Interviewer: The target is acetolactate synthase from Rhodobacterales: MTFAMRLLIPAACFALLLPPAARAEQVQVPSGQPVEFHEVIRDAPGLGLAYRFRFVAPDLARGVTFEVAEADMMHLCTSYALPRLPNLGPAPNHVVISLSERQIDFGETVPDIVQFFEVYRPEGTACVWDGF

The starting nanobody, numbered sequentially along its chain, is: QVQLVESGGGVVQPGRSLRLSCAASGFHDLHEMKGWYRQAPGKQRELVAYIQWSQASSRYADSVKGRFTISRDNSKNTMYLQMNSLKPEDTAVYYCARFRMNGPQWRYWGQGTQVTVSS

Predicted complex (target, then binder):
Amino acid sequence: MTFAMRLLIPAACFALLLPPAARAEQVQVPSGQPVEFHEVIRDAPGLGLAYRFRFVAPDLARGVTFEVAEADMMHLCTSYALPRLPNLGPAPNHVVISLSERQIDFGETVPDIVQFFEVYRPEGTACVWDGF
Amino acid sequence: QVQLVESGGGVVQPGRSLRLSCAASGFHDLHEMKGWYRQAPGKQRELVAYIQWSQASSRYADSVKGRFTISRDNSKNTMYLQMNSLKPEDTAVYYCARFRMNGPQWRYWGQGTQVTVSS
Repeated sequence: MTFAMRLLIPAACFALLLPPAARAEQVQVPSGQPVEFHEVIRDAPGLGLAYRFRFVAPDLARGVTFEVAEADMMHLCTSYALPRLPNLGPAPNHVVISLSERQIDFGETVPDIVQFFEVYRPEGTACVWDGF
Repeated sequence: QVQLVESGGGVVQPGRSLRLSCAASGFHDLHEMKGWYRQAPGKQRELVAYIQWSQASSRYADSVKGRFTISRDNSKNTMYLQMNSLKPEDTAVYYCARFRMNGPQWRYWGQGTQVTVSS
């Protein structure tokens, strides 16, 4: 008679170290205000292909002016958006940069939120305002 | 449904002024951009001016800087284009446009209003 003692393997909970929810990407801008990448939307509204780079900038609620934000949005277009455009398929007609004081869903209407938008035409390594 | 109605076009002599209006109906988003475009005979439609609605900040095409002024009246959901020192080269159909930047629809057009500058 032989009894095999089975060693209980401790269920090491390999706690699945799920990475923490991906931290929103912080992006440097000329004003030094905090800017966080939210998402990119690919859109073809019948006027040509657009890539919408949407950012969160909480200091908009604290009186960042459009003139300050305009310089930041130009920088975001040239330094963040252009390198992230696809290099295959049709070139986009427009790059849209948006800054919003807090995250909102695409298509959501939120009264009293501060948002700025600017539309550029990508041209090589530059973003050009030409009235799209 | 969004509708844009232009008015204020007409025939004027060079050096005179006109004021265009664009009345919008339907959905209004305080965080839109709105603008004026024009199309001369045989030419492509070109931007004239636009305004960021929430901040009343505006930009202009080089050809109209110092002569044209875009403005808004939130209470009437109406945009204006004051056109001073008009030139024959300003002759075109003028369209108002509405850009929804936080949604799937990008641009809405009016039907246009004719501006003719001739002696």

Every structure and binding outcome here is computed rather than measured.

Is this binder improved by Phe99Ile, in CDR3?

Designer: The starting design has no reliable pose, so Phe99 has no contacts to describe. The mutation appears to improve predicted binding, and the variant becomes the parent. Ile99 rests against target Phe132, where a smaller hydrophobic side chain may fit more easily than a ring.

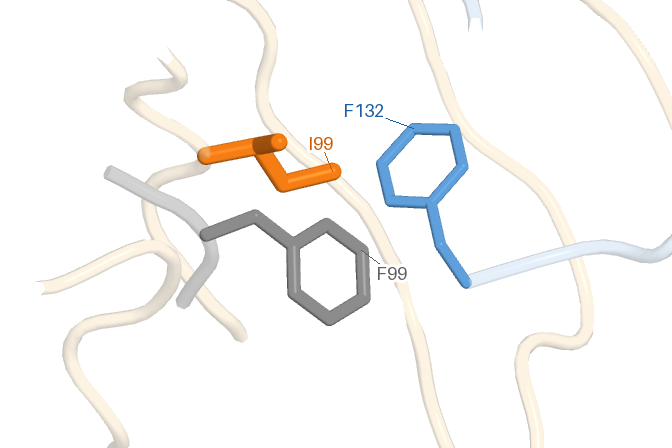
Phe99Ile beside target Phe132, with the old side chain gray, the new one orange and the target blue. These views use one predicted model apiece and draw its polar contacts as dashes; the discussion ignores those that don't recur across predictions.

Interviewer: How does Trp106Pro alter the way the binder recognises the target?

Designer: Trp106, in CDR3, lies against target Pro45, Leu47, Ala50, Arg52, Val96 and Val119. Predicted recognition worsens, so tryptophan stays. No dependable pose emerges, probably because proline cannot cover this broad, largely hydrophobic patch.

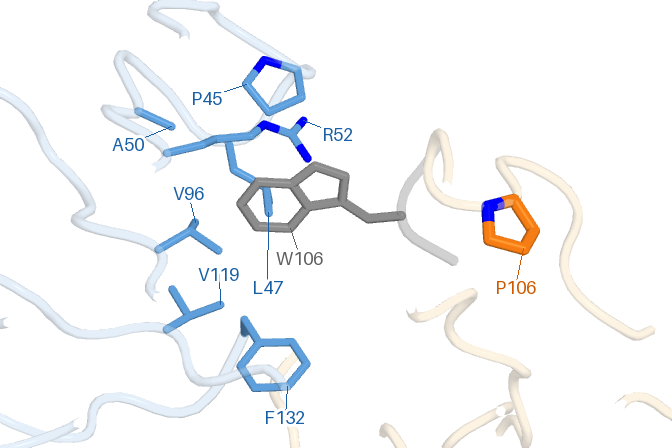
Trp106Pro laid onto the parent's pose, with target Pro45, Leu47, Ala50, Arg52, Val96 and Val119.

Interviewer: Give me a call on Arg59Glu: keep, cut, or indifferent?

Designer: Arg59, in CDR2, forms salt bridges with target Glu70 and Glu118 and touches Trp129. Cut; predicted binding is far worse. The pose becomes uncertain, plausibly because a negative charge now faces two others.

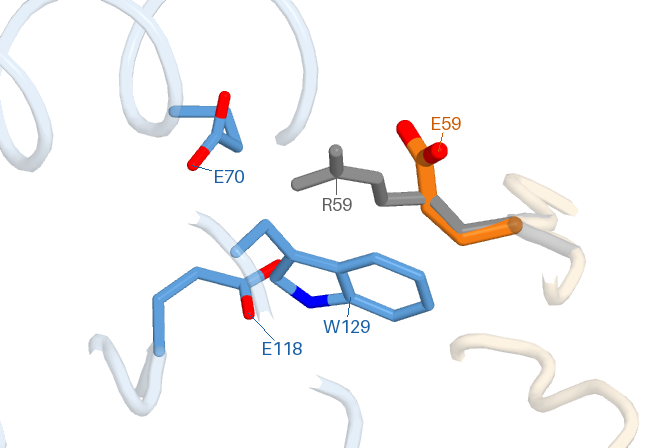
Arg59Glu laid onto the parent's pose, with target Glu70, Glu118 and Trp129.

Interviewer: Does His31Tyr improve the binder?

Designer: His31, in CDR1, contacts target Ile113 and Val114. It appears not to help; predicted binding worsens. The variant cannot be placed reliably, and the larger ring may be hard to accommodate.

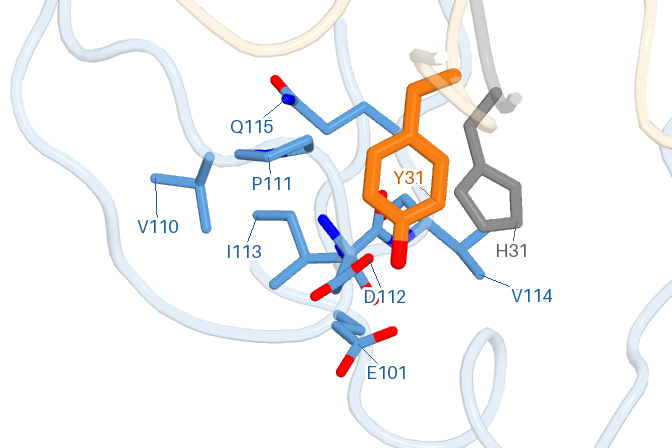
His31Tyr laid onto the parent's pose, with target residues including Ile113, Val114 and Gln115.

Interviewer: How does Ser57Tyr alter recognition?

Designer: Ser57, in CDR2, touches Phe66 and hydrogen-bonds to Glu67 on a target helix. Predicted recognition improves, making this the parent. Tyr57 lies against both residues, and binder Gln55 also reaches target Phe66. The added packing seems to outweigh the lost hydrogen bond.

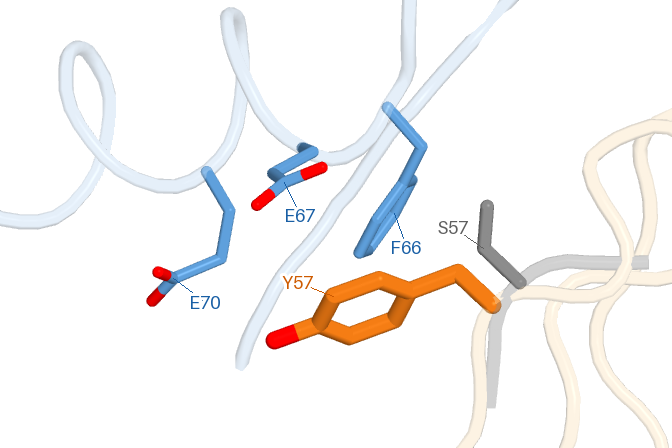
Ser57Tyr with target Phe66, Glu67 and Glu70.

Interviewer: Met101Gly: keep, cut, or indifferent?

Designer: Met101, in CDR3, sits among target Val96, Phe117, Val119 and Phe132, while its backbone hydrogen-bonds to Arg52. Cut; modelled binding falls sharply, with no convincing pose. Glycine probably leaves that hydrophobic surface uncovered and loosens the loop.

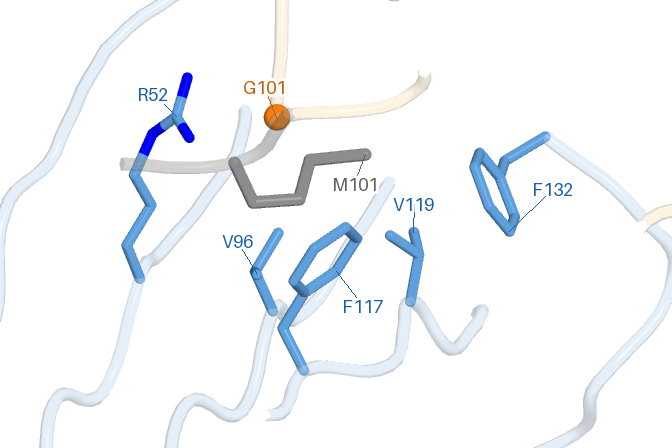
Met101Gly laid onto the parent's pose, with target Arg52, Val96, Phe117, Val119 and Phe132.

Interviewer: Is the binder improved by Pro104Thr?

Designer: Pro104, in CDR3, rests on target Phe106. Apparently not; predicted binding is much worse, and the pose is unresolved. Proline's ring may supply both a surface for the aromatic partner and a restraint on the loop.

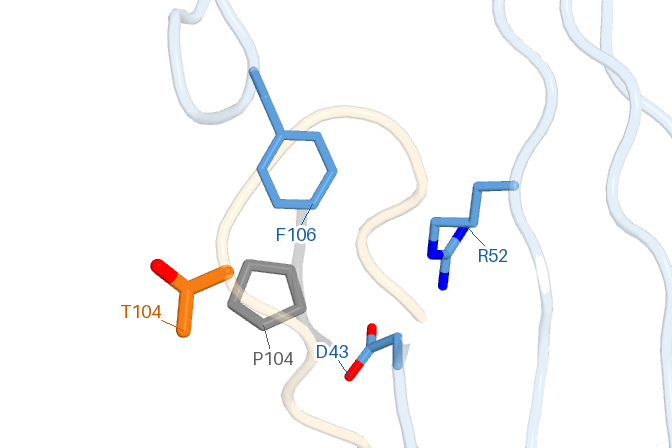
Pro104Thr with target Asp43, Arg52 and Phe106.

Interviewer: What does Met33Glu do to recognition?

Designer: Met33, in CDR1, touches target Phe117 and Phe132. Predicted recognition worsens greatly, leaving no trustworthy pose. Burying a charge beside two phenylalanines is probably costly.

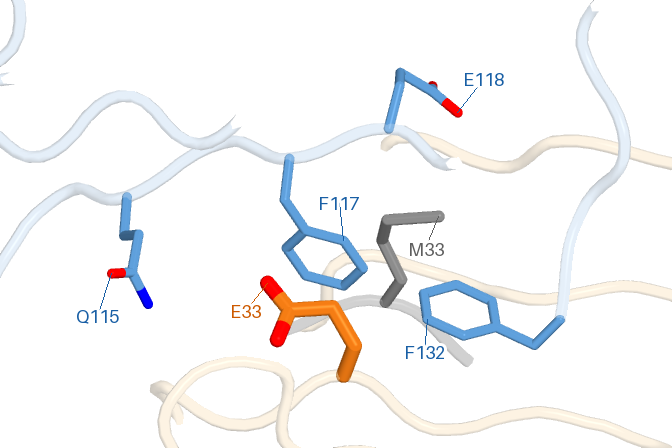
Met33Glu with target Gln115, Phe117, Glu118 and Phe132.

Interviewer: What is your call on Pro104Gly?

Designer: The parent still has Pro104 against target Phe106. Cut; predicted binding is far worse. Gly104 makes no lasting contact. Binder His31 trades target Val114 for Ile113 and a hydrogen bond to the Val110 backbone, and binder Tyr57 gains target Phe116. However, binder Met33 and Tyr37 lose target Phe117 and Phe132, respectively. Taken with threonine, this suggests that proline's particular shape matters.

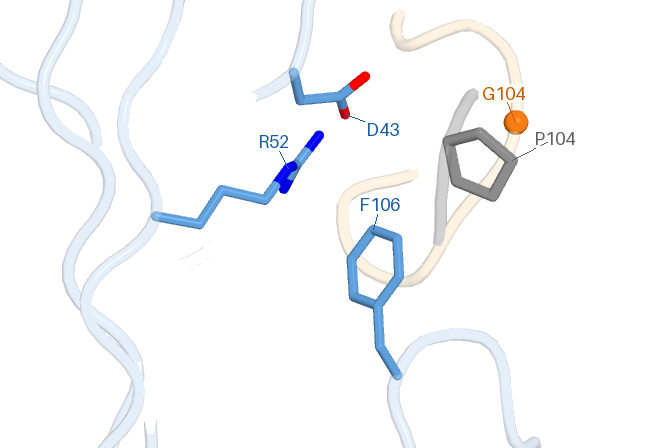
Pro104Gly with target Asp43, Arg52 and Phe106.

Interviewer: Is the binder improved by Gln52Tyr?

Designer: Gln52, in CDR2, contacts target Phe66 and Phe116. It appears so; predicted binding improves, and this becomes the parent. Tyr52 keeps both partners, which may suit an aromatic ring better.

CDR1 also changes its contacts. Asp29 meets target Pro111, while binder Leu30 touches target Asp112 and forms a backbone-to-backbone hydrogen bond with Pro111. Binder His31, Met33 and Gln55 lose their packing with target Val114, Phe117 and Phe66, respectively. The benefit may therefore be partly indirect.

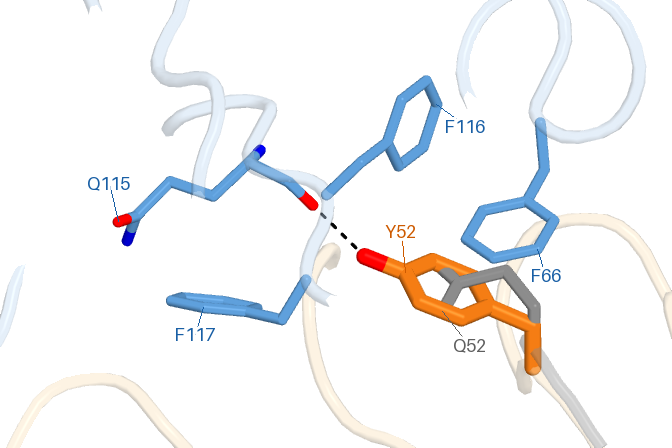
Gln52Tyr with target Phe66, Gln115, Phe116 and Phe117.

Interviewer: How does Tyr50Pro affect recognition?

Designer: Tyr50, in CDR2, hydrogen-bonds to target Glu118 and lies against it, Trp129 and Phe132. Modelled recognition is much worse, and no clear pose remains. Proline removes both the aromatic ring and its hydroxyl, and may also distort the binder's strand.

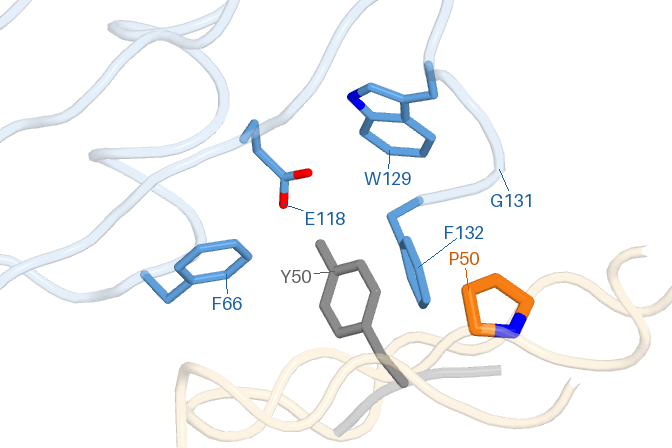
Tyr50Pro with target Phe66, Glu118, Trp129, Gly131 and Phe132.

Interviewer: Asp29Phe: keep, cut, or indifferent?

Designer: Asp29, in CDR1, touches target Pro111. Cut; predicted binding drops steeply. Phe29 finds no consistent partner, and binder Leu30 loses its backbone bond to target Pro111 and its contact with Asp112. Binder His31 trades target Gln115 for Asp112. Binder Ile99 gains target Phe117, and binder Asn102 hydrogen-bonds to target Arg54, but these gains seem not to offset the disturbance to CDR1.

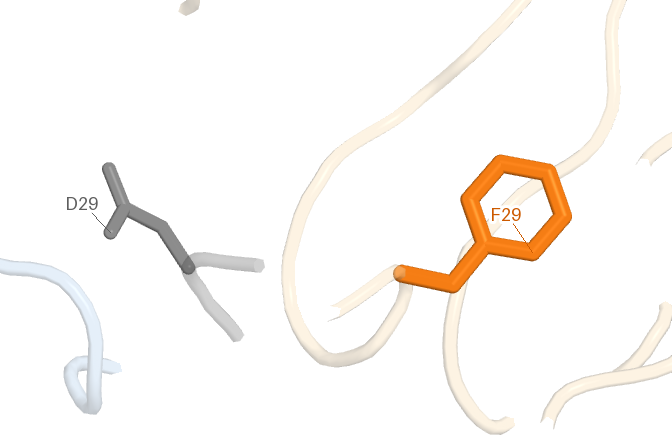
Asp29Phe with the parent laid onto the new pose and no target residue close enough to draw.

Interviewer: Does Tyr57Val improve the binder?

Designer: Tyr57 covers target Phe66 and Glu67. It appears not; predicted binding is far worse. Val57 reaches only Phe66. Elsewhere, binder Met33 gains target Phe117 as binder His31 loses it, and binder Met33 and Met101 gain target Phe132 as framework Leu47 loses it. Both serine and valine fare worse than tyrosine, suggesting that this helix favors a larger side chain.

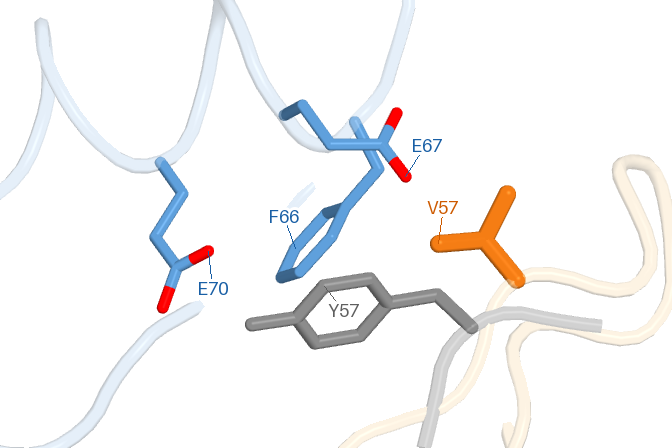
Tyr57Val with target Phe66, Glu67 and Glu70.

Interviewer: How does Trp106Pro alter recognition in the current parent?

Designer: Trp106 now hydrogen-bonds to target Asp43 and contacts target Leu47, Ala50, Arg52, Val96 and Val119. Predicted recognition worsens greatly, again without a reliable pose. The tyrosines added to CDR2 apparently cannot compensate.

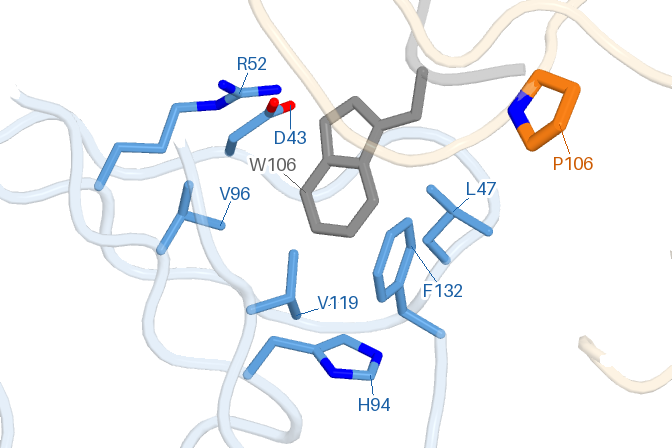
Trp106Pro laid onto the parent's pose, with target Asp43, Leu47, Arg52, Val96 and Val119.

Interviewer: Give me a call on Asp29Asn.

Designer: Asp29 still rests on target Pro111. Cut; predicted binding is much worse. Asn29 only grazes the target loop from Val110 to Ile113. As with phenylalanine, binder Leu30 loses its bond to target Pro111 and its contact with Asp112, and binder His31 trades target Gln115 for Asp112. Binder Met33 gains target Phe117 and Phe132. Since even a similarly sized residue disturbs CDR1, aspartate's charge may help position the loop, though the contacts do not show how.

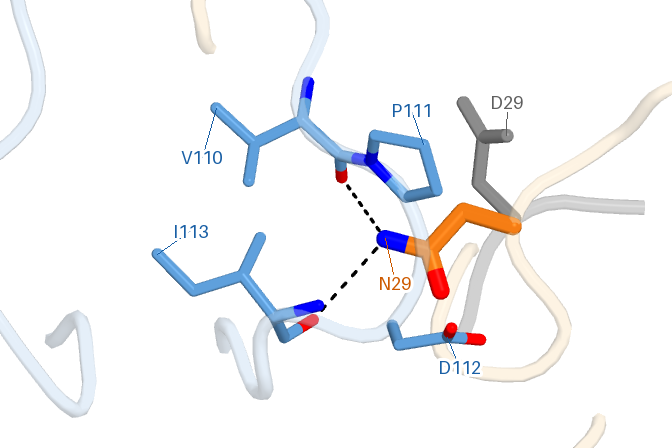
Asp29Asn with target Val110, Pro111, Asp112 and Ile113.

Interviewer: Which design comes out best overall?

Designer: Phe99Ile/Ser57Tyr/Gln52Tyr is predicted to bind far better than the start, with moderate confidence in its interface. Its sequence is: QVQLVESGGGVVQPGRSLRLSCAASGFHDLHEMKGWYRQAPGKQRELVAYIYWSQAYSRYADSVKGRFTISRDNSKNTMYLQMNSLKPEDTAVYYCARIRMNGPQWRYWGQGTQVTVSS

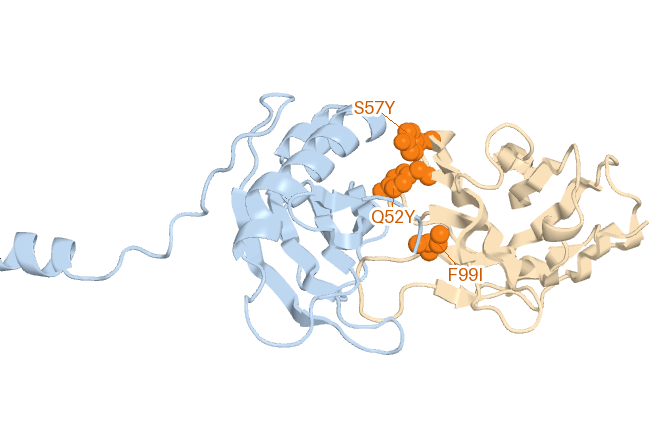
The final complex, with the target pale blue, the binder pale orange and the Phe99Ile/Ser57Tyr/Gln52Tyr side chains as orange spheres.

Interviewer: What does this target want from a binder?

Designer: The predictions favor broad hydrophobic packing with a few well-placed polar partners. In CDR2, that means tyrosines at 52 and 57 around target Phe66, Tyr50 against target Glu118, Trp129 and Phe132, and a positive Arg59 facing target Glu70 and Glu118.

In CDR3, they favor aliphatic Ile99 on target Phe132, hydrophobic Met101 by target Val96 and Phe117, rigid Pro104 on target Phe106, and bulky Trp106 across the patch around target Val119. In CDR1, they favor keeping Asp29 and His31, with the Leu30 backbone paired to target Pro111.

They argue against glutamate at binder positions 33 or 59, proline at 50 or 106, tyrosine at 31, small side chains at 57 or 101, and giving up Pro104 or Asp29.